The site on this acetyltransferase from Pseudomonadota posed a problem of mixed chemistry. A binder had to cover exposed hydrophobic side chains while accommodating acidic groups, an arginine and loops of polar backbone close by.

Target sequence: MLLRDTQSGDLVEVMDTSALVNPFSDAVMVQFQCGQDLPDPEICNKENLVFPSGENLPECWRNGHYRQA

Starting antibody Fv: VH: DVQLKQSGPGLVQPSQSLSITCTVSGFSLTSYSVHWVRQSPGKGLEWLGVIKTDGIKDYNAAFISRLTISKDNSKSQVFFKMNSLQANDTGIYYCGRLASYPALAYWGQGTSVTVSS VL: DIQMTQTTSSLSASLGDRVTISCRASQDITNYLNWYQQKPDGTVKLLIYYTNKLQSGVPSRFSGSGSGTDYSLTISNLEQEDIATYFCQQYLLEPRTFGGGTKLEIK

Backbone model:
């Protein structure tokens, strides 16, 4: 899955989708899609990721108490 | 230059409330979450909770019944309130910000809290 | 909650020694582990993130390793300024949890 890092503006490939959708995890492993040489994957703050359109990630991926509110 | 500066009372009587204000500079509360951690003799370091950029809050379940975290983005202030303090709540309370990765790289100076027995 | 255990609560070593501090998680934390240093004055500093990545400004004599449930912090060529308490922290699942700390003293 491709997302956008708000700090760099670059697209990233998510390496661990289970962490991405787990509301009790605030971190996700990504690989930056910049240039011809892809860097090694790195750990990223989930709060710095949006959809490529600029839309925020679903609240149920970020809030462990979403369904209780 | 990223800074977190804390204020609040140093001595609290049993059953009273603790209030700490964390005033941040060098970054926006709309761009970074603020975490709270305490250190106590009995429990060591404990993560207490976080207030996220959009106002979502996650609390450690052990504290959820008596802990409230809030913020004012325009004033660059995060507010920590914990009710019903007891002697084992004595410790140092910190606010902190993550690096660009999920590790606390920036810490407030700490607020030493003593709950008299 | 994920429990983090540092079995050694204190450790003594000589200047120039290589020391290793261990940390064990109650379940696989997939390298979601940080190391912090707390100086005697209470100041806390990030050393290592994501198991083995060195935080900016941290001397290269610090290194991290491990996987699964077992993780280590290694200090090569121990210096006087390394007198501190060292804590591991997992961040795979909330609440983030810390080990009990390992106090390092220089004899």
């Amino acid at each position: 899955m491709l997302l956008r890092d708000t700090q760099s503006g670059d697209l990233v490939e998510v390496m661990d989708t289970s962490a991405l959708v787990n509301p009790f995890s605030d971190a996700v492993m990504v690989q930056f899609q910049c240039g011809q040489d892809l860097p090694d994957p790195e750990i990223c703050n989930k709060e710095n990721l949006v959809f490529p359109s600029g839309e925020n990630l679903p609240e149920c991926w970020r809030n462990g108490h979403y369904r209780q509110a | 230059d990223v800074q977190l500066k804390q204020s609040g009372p140093g001595l609290v009587q049993p059953s009273q409330s603790l209030s700490i204000t964390c005033t941040v500079s060098g970054f926006s509360l709309t761009s970074y979450s603020v975490h709270w951690v305490r250190q106590s003799p009995g429990k060591g370091l404990e993560w207490l909770g976080v207030i996220k950029t959009d106002g979502i809050k996650d609390y450690n379940a052990a504290f959820i019944s008596r802990l409230t975290i809030s913020k004012d983005n325009s004033k660059s202030q995060v507010f920590f309130k914990m009710n019903s303090l007891q002697a084992n709540d004595t410790g140092i309370y910190y606010c902190g910000r993550l690096a660009s990765y999920p590790a606390l790289a920036y810490w407030g100076q700490g607020t030493s809290v003593t709950v008299s027995s | 909650d994920i429990q983090m255990t540092q079995t050694t609560s204190s450790l003594s070593a000589s200047l120039g020694d290589r020391v290793t501090i261990s940390c064990r998680a109650s379940q696989d934390i997939t390298n979601y582990l940080n190391w912090y240093q707390q100086k005697p004055d209470g100041t806390v500093k990030l050393l290592i993130y994501y198991t083995n990545k060195l935080q900016s400004g941290v001397p290269s004599r610090f290194s991290g390793s491990g996987s699964g449930t077992d993780y280590s912090l290694t200090i090569s060529n121990l210096e006087q300024e390394d007198i501190a308490t060292y804590f591991c922290q997992q961040y795979l699942l909330e609440p983030r949890t810390f080990g009990g700390g390992t106090k390092l003293e220089i004899k």

Residues are numbered sequentially along each chain, not by an antibody scheme. All structures and outcomes described here were computed, and none was measured.

In the starting model, light-chain tyrosines gathered around target Ala27, Met29 and Ile43. Salt bridges joined heavy-chain Asp54 to target Arg62 and light-chain Arg96 to target Asp26, while the backbone of CDR-H3 hydrogen-bonded to target Asn45.

## Mutant 1

The first mutant combined heavy-chain S33K with light-chain Y91W and L92Y. Ser33 had hydrogen-bonded to target Glu47, Tyr91 had rested against target Ala27 and Ile43, and Leu92 had grazed target Phe24 and Ser25. Together, the swaps decreased the binder's predicted affinity, and the starting design remained the current lead. No reliable pose emerged. All three replacements were larger, so crowding was plausible, but no single swap could be blamed.

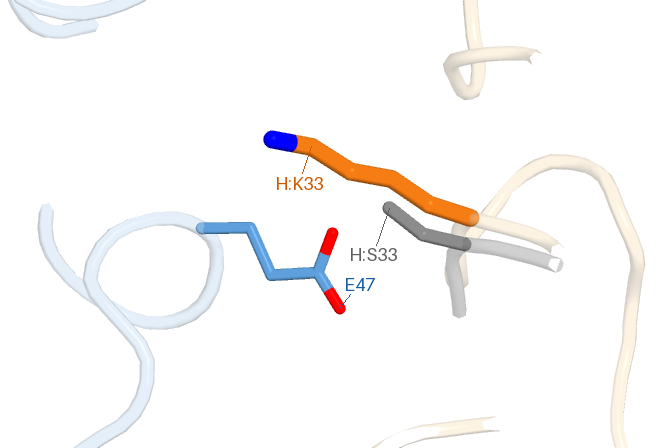
Heavy-chain S33K overlaid on the earlier pose near target Glu47, with the old side chain gray, the new one orange and target residues blue. Throughout, dashed lines are the polar contacts of just the one model drawn; the discussion ignores those that don't recur across predictions.

## Mutant 2

Heavy-chain D58N replaced a CDR-H2 aspartate that only skirted the target stretch from Arg62 to His65. For predicted binding, it was highly beneficial, and this mutant became the current lead. Asn58 hydrogen-bonded to the backbone of target Pro23 and Gly64. Heavy-chain Ile56 also gained packing against target Arg62, as did light-chain Glu94 against target Phe24. An amide can donate hydrogen bonds to backbone carbonyls whereas a carboxylate cannot, which probably explained the gain.

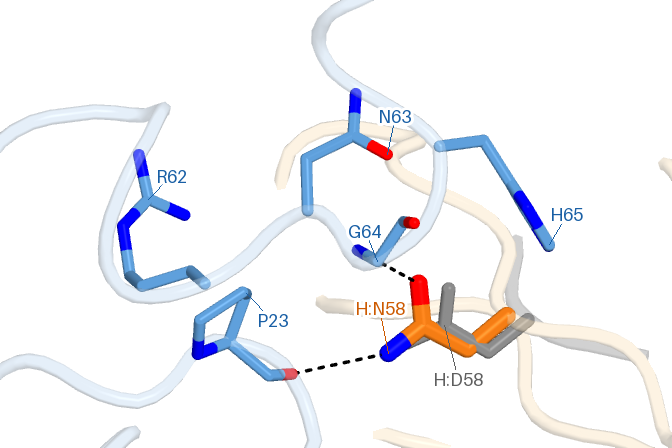
Heavy-chain D58N with target Pro23 and Arg62 through His65.

## Mutant 3

Light-chain E94H altered a CDR-L3 glutamate that held target Phe24 through packing and a backbone hydrogen bond, but lay near the like charge of target Asp26. Modelled binding was lower. His94 kept both Phe24 contacts and added packing and a hydrogen bond to Asp26. These apparently favorable contacts did not explain the result.

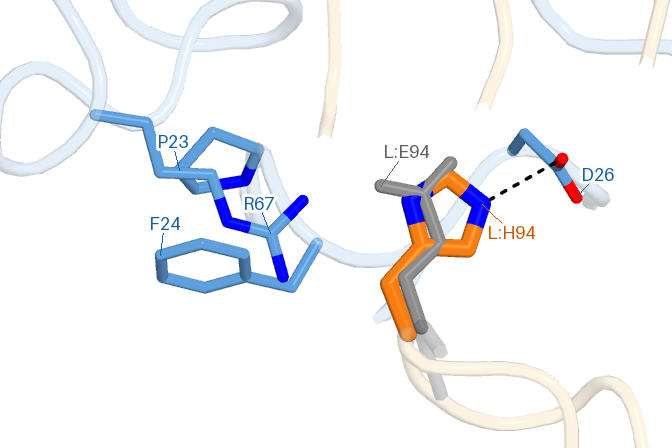
Light-chain E94H with target Pro23, Phe24, Asp26 and Arg67.

## Mutant 4

Modelled next was heavy-chain I56R, at a CDR-H2 isoleucine lying against target Glu59, Arg62 and Asn63. It appeared to impair binding severely. The complex could not be placed with confidence. Although Glu59 offered an opposite charge, arginine may have sacrificed compact packing while bringing positive charge too near Arg62.

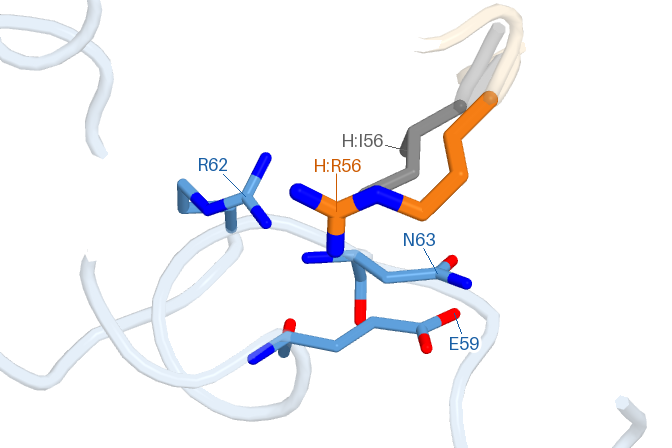
Heavy-chain I56R overlaid on the earlier pose, with target Glu59, Arg62 and Asn63.

## Mutant 5

Heavy-chain N58A removed the amide bonded to target Pro23 and Gly64, while light-chain E94L removed the charge beside target Phe24 and Asp26. The prediction marked this as probably a worse binder. Leu94 preserved the Phe24 contacts, but Ala58 found no stable partner, and heavy-chain Ile56 lost its packing against target Arg62. Loss of the amide was a likely cause, though it was not tested alone.

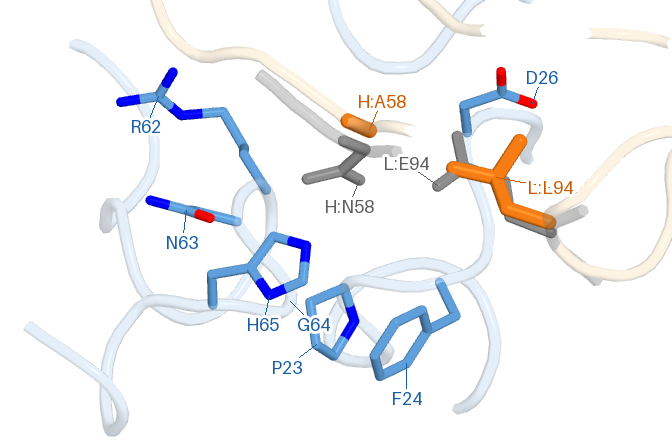
Light-chain E94L and heavy-chain N58A with target residues including Pro23, Phe24, Asp26 and Gly64.

## Mutant 6

Heavy-chain S31H and P102R accompanied light-chain Y49E. Ser31 had brushed target Asn48, Pro102 had fitted against target Ala27, Ile43 and Cys44, and the framework residue Tyr49 had also touched Ile43. The combination sharply decreased predicted affinity and gave no dependable pose. Placing two charged groups around a largely hydrophobic patch may have been costly, because charges must shed water to be buried.

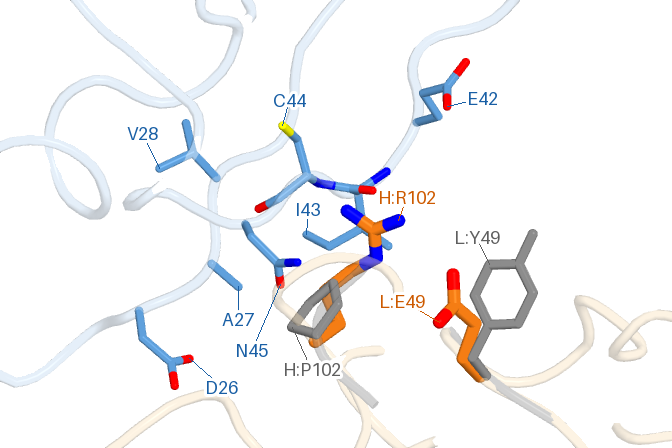
Heavy-chain P102R and light-chain Y49E overlaid on the earlier pose, around target Ala27, Ile43 and Cys44.

## Mutant 7

This mutant carried heavy-chain D54E with light-chain Y32L and R96S. Asp54 and Arg96 had formed the salt bridges to target Arg62 and Asp26, respectively, and Tyr32 had covered target Ala27 and Ile43. For computed binding, the set was harmful.

Glu54 kept its bridge, but Leu32 no longer reached Ala27, and Ser96 made no lasting contact. Heavy-chain Asn58 also lost its bond to target Pro23. Heavy-chain Lys52 now paired with target Asp26, apparently without making up for these losses.

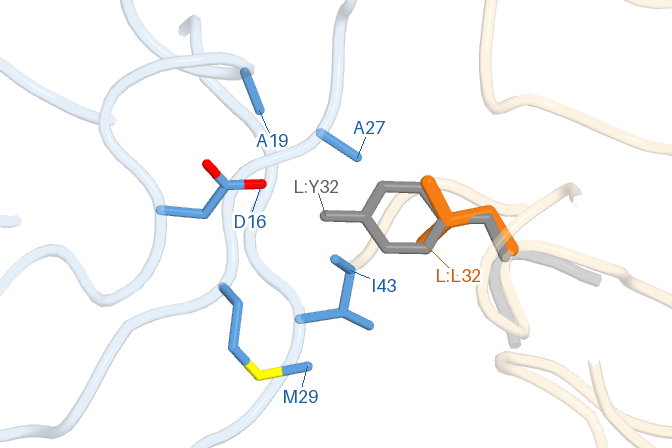
Light-chain Y32L with target residues including Ala27, Met29 and Ile43.

## Mutant 8

Light-chain Y32F removed a hydroxyl from the ring over target Ala27 and Ile43, and light-chain E94Y replaced the glutamate beside target Phe24 and Asp26. Predicted binding was higher, and both swaps joined heavy-chain D58N in the current lead.

Phe32 packed as before. Tyr94 retained the Phe24 contacts, lay against Asp26 and hydrogen-bonded to it. Heavy-chain Asn58 exchanged its bond to target Pro23 for one to the backbone of target Arg62. Relief of charge repulsion seemed an incomplete explanation, since histidine had made the same contacts without benefit. The larger ring at light-chain 94, the less polar Phe32, or both may have helped.

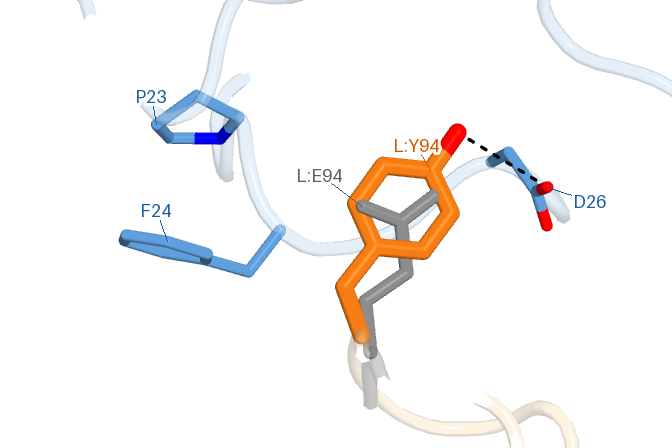
Light-chain E94Y with target Pro23, Phe24 and Asp26.

## Mutant 9

Heavy-chain S100T and P102A both lay in CDR-H3. The Ser100 backbone had bonded to target Asn45, and Pro102 had nestled against target Ala27, Ile43, Cys44 and Asn45. As modelled, the pair appeared to impair binding. Thr100 still bonded to Asn45, but Ala102 reached only Ala27 and Asn45, and light-chain Tyr49 lost contact with Ile43. Proline's ring probably supplied packing and rigidity that alanine lacked, although threonine may have shared the blame.

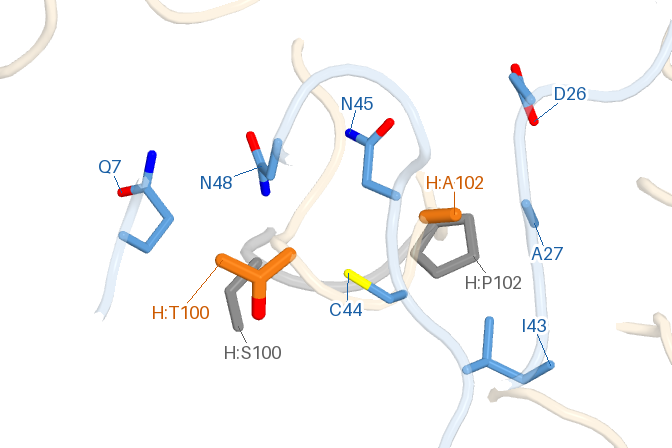
Heavy-chain P102A and S100T with target residues including Ala27, Ile43, Cys44 and Asn45.

## Mutant 10

Heavy-chain K52V was paired with light-chain Y94H. Lys52 had hydrogen-bonded to the backbone of target Arg62, and Tyr94 had engaged target Phe24 and Asp26. By prediction, this was probably a much worse binder. His94 kept the tyrosine's contacts, whereas Val52 merely grazed target Glu47, and light-chain Tyr49 slipped off target Ile43. Losing the lysine's bond plausibly mattered, but histidine had also fared poorly in mutant 3, so both swaps may have contributed.

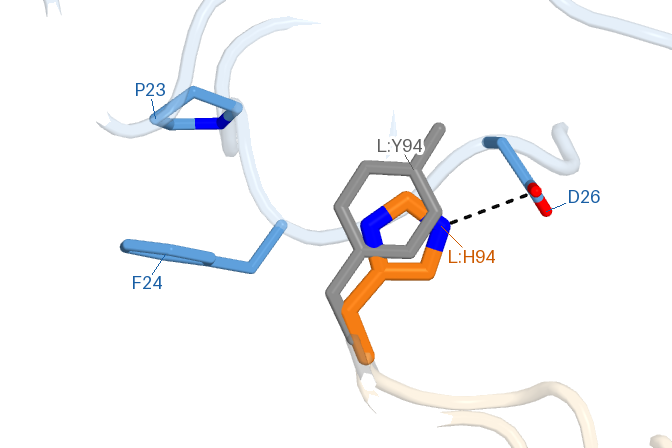
Light-chain Y94H with target Pro23, Phe24 and Asp26.

## Mutant 11

Heavy-chain Y32H replaced the CDR-H1 tyrosine that hydrogen-bonded to target Gln7. The swap decreased the binder's expected affinity. His32 made only glancing contact with target Glu47, suggesting that the shorter side chain could not span the distance to Gln7.

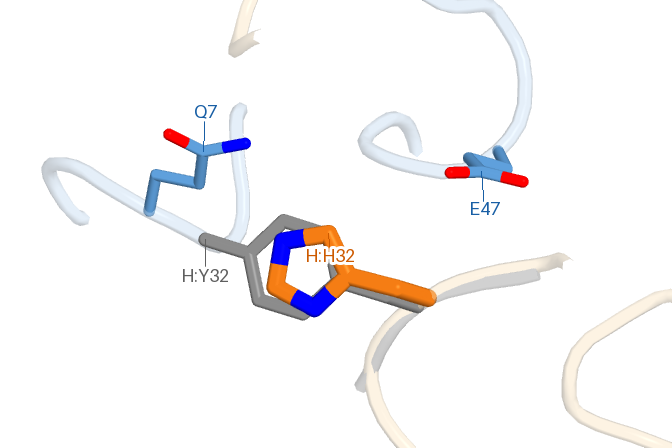
Heavy-chain Y32H with target Gln7 and Glu47.

## Mutant 12

Heavy-chain Y32H recurred alongside heavy-chain Y101R and light-chain Y91F. Tyr32 had bonded to target Gln7, Tyr101 had scarcely reached target Ile43 and Asn45, and Tyr91 had covered target Ala27 and Ile43. For predicted binding, the combination was beneficial, and all three swaps entered the current lead.

Arg101 formed a salt bridge with target Glu42, lay along Ile43 and hydrogen-bonded to that residue's backbone, while its own backbone bonded to Asn45. Phe91 preserved the earlier packing, and His32 again lost Gln7. Arginine's new contacts were the likeliest compensation for that loss, though their effect was not separated from that of Y91F.

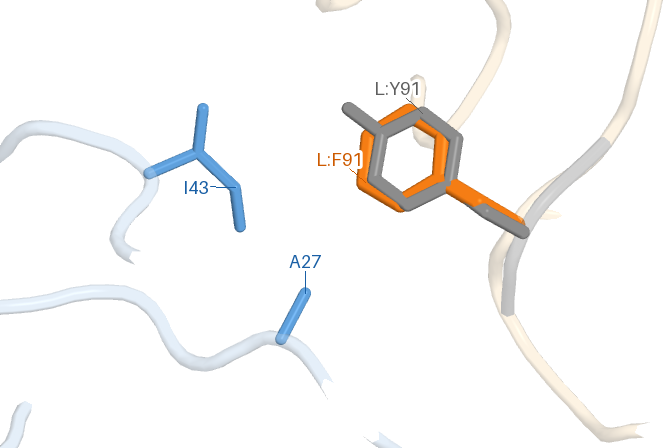
Light-chain Y91F with target Ala27 and Ile43.

## Mutant 13

Heavy-chain Y59P and light-chain Y94P introduced two prolines. The Tyr59 backbone had bonded to target His65, while Tyr94 had contacted target Asp26 and shared a backbone bond with target Phe24. Computed binding was far lower.

Pro59 made no steady contact, and Pro94 kept only packing against Phe24. Heavy-chain Asn58 traded its bonds to target Arg62 and Gly64 for one to His65, from which heavy-chain Ile64 withdrew. Proline lacks a backbone NH and restricts loop shape, either of which could account for the damage.

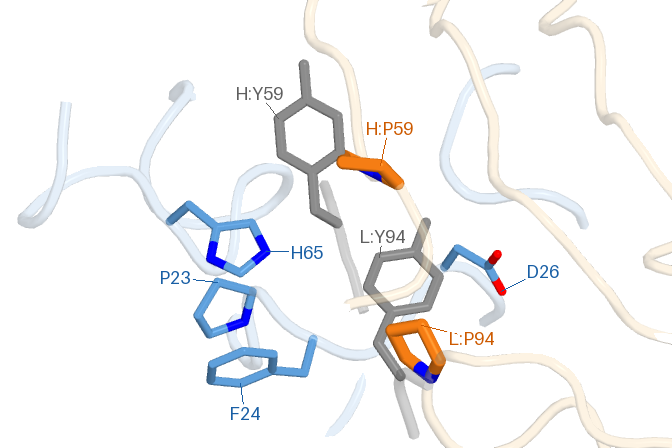
Light-chain Y94P and heavy-chain Y59P with target Pro23, Phe24, Asp26 and His65.

## Mutant 14

Heavy-chain N58Y was modelled with the light-chain reversion F32Y. Asn58 had bonded to the backbone of target Arg62 and Gly64 and touched target Asn63, and Phe32 had covered target Ala27 and Ile43. The pair appeared to weaken predicted binding. Tyr58 leaned on target Phe24 instead, Tyr32 kept only Ile43, and heavy-chain Tyr59 and Ile64 both lost target His65. The bulky ring at heavy-chain 58 probably disrupted a polar network that suited the small amide, though the reversion may also have mattered.

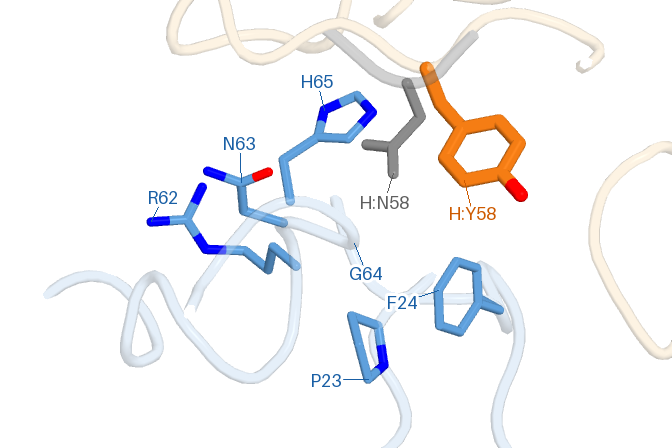
Heavy-chain N58Y with target Pro23, Phe24 and Arg62 through His65.

## Mutant 15

Heavy-chain K52R conserved the charge of the CDR-H2 lysine bonded to the backbone of target Arg62. The model indicated that this was probably a poorer binder. Arg52 lost that bond and lay against Arg62, bringing two positive charges close together. The position seemed to depend on the reach and shape of lysine, which charge alone could not replace.

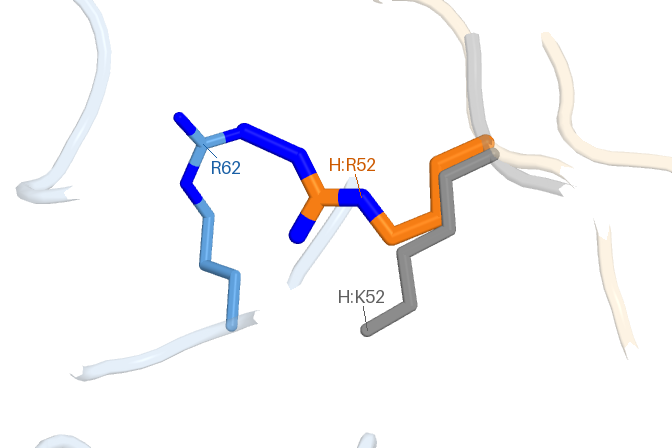
Heavy-chain K52R with target Arg62.

## Mutant 16

Heavy-chain K57N came with light-chain L92S and R96Y. Lys57 had skimmed target Asn63 and His65, Leu92 had brushed target Phe24 and Ser25, and Arg96 had paired with target Asp26. For modelled binding, the set was very harmful.

Asn57 and Ser92 remained peripheral, and Tyr96 hardly reached Asp26. Heavy-chain Lys52 again took up that acid, while heavy-chain Ile56 and Pro102 lost packing against target Arg62 and Cys44, respectively. Loss of the Arg96 salt bridge was the most plausible cause, although it was not isolated.

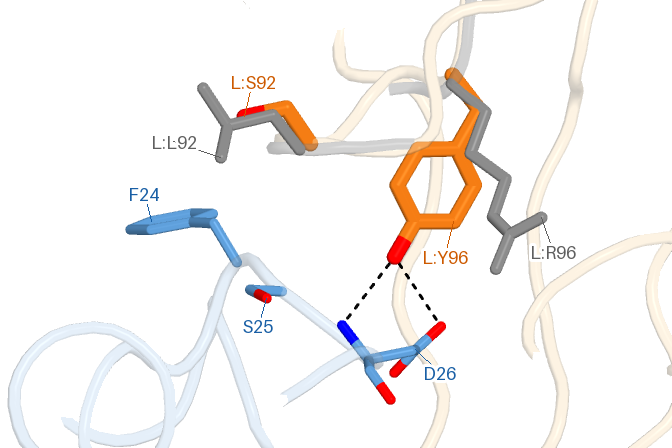
Light-chain R96Y and L92S with target Phe24, Ser25 and Asp26.

## Mutant 17

Heavy-chain I56K replaced the isoleucine against target Glu59, Arg62 and Asn63, and light-chain R96H replaced the partner of target Asp26. These swaps greatly decreased predicted affinity, and no trustworthy pose was found. Lysine may have met the same difficulty as arginine in mutant 4, while histidine, shorter and mostly neutral, was unlikely to sustain the salt bridge.

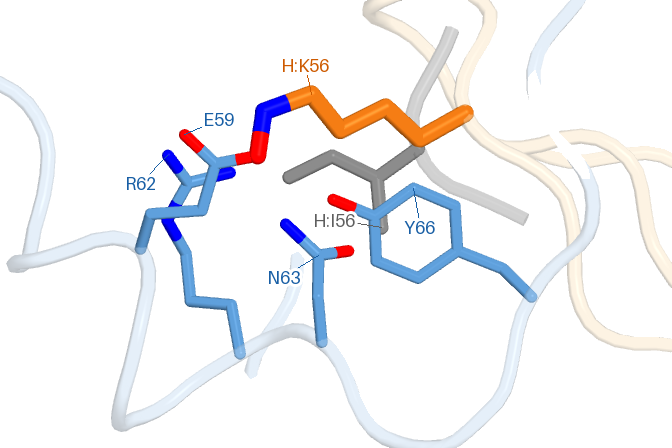
Heavy-chain I56K with target Glu59, Arg62, Asn63 and Tyr66.

## The resulting design

Mutant 12 was the best design overall, with predicted binding far better than that of the start. It carried heavy-chain Y32H, D58N and Y101R, and light-chain Y32F, Y91F and E94Y.

Final sequence: VH: DVQLKQSGPGLVQPSQSLSITCTVSGFSLTSHSVHWVRQSPGKGLEWLGVIKTDGIKNYNAAFISRLTISKDNSKSQVFFKMNSLQANDTGIYYCGRLASRPALAYWGQGTSVTVSS VL: DIQMTQTTSSLSASLGDRVTISCRASQDITNFLNWYQQKPDGTVKLLIYYTNKLQSGVPSRFSGSGSGTDYSLTISNLEQEDIATYFCQQFLLYPRTFGGGTKLEIK

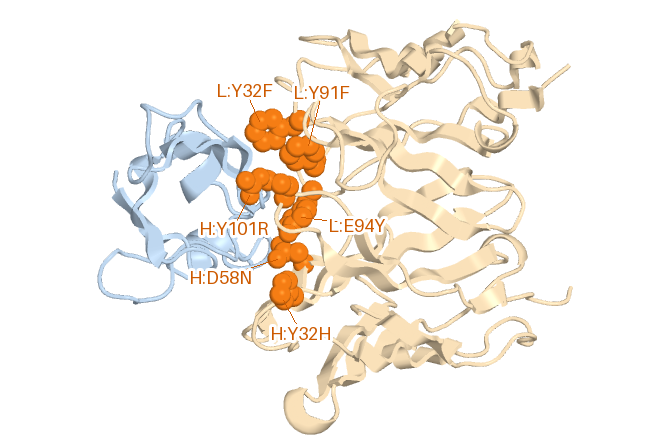
The whole final complex, with the target pale blue, the binder pale orange and side chains that differ from the start as orange spheres.

Around target Ala27, Met29 and Ile43, the predictions favored uncharged rings: heavy-chain Pro102 and light-chain Phe32, Tyr49, Tyr50 and Phe91. Along target Arg62 to His65, they favored heavy-chain Lys52, a nonpolar Ile56 and a small hydrogen-bond donor at heavy-chain 58, where asparagine gave the only gain traced to a single swap.

The preferred design also matched target charges, setting light-chain Arg96 against Asp26, heavy-chain Arg101 against Glu42 and heavy-chain Asp54 against Arg62. Light-chain Tyr94 joined a backbone bond to target Phe24 with a neutral ring beside target Asp26. Heavy-chain His32 was carried along, but on its own it compared unfavorably with tyrosine.

The predictions argued against positive charge at heavy-chain 56, arginine at heavy-chain 52 and histidine at light-chain 94. On the less direct evidence of combined swaps, they also discouraged removing light-chain Arg96, placing charges at heavy-chain 102 or light-chain 49, and introducing proline where the binder's backbone hydrogen-bonded to the target.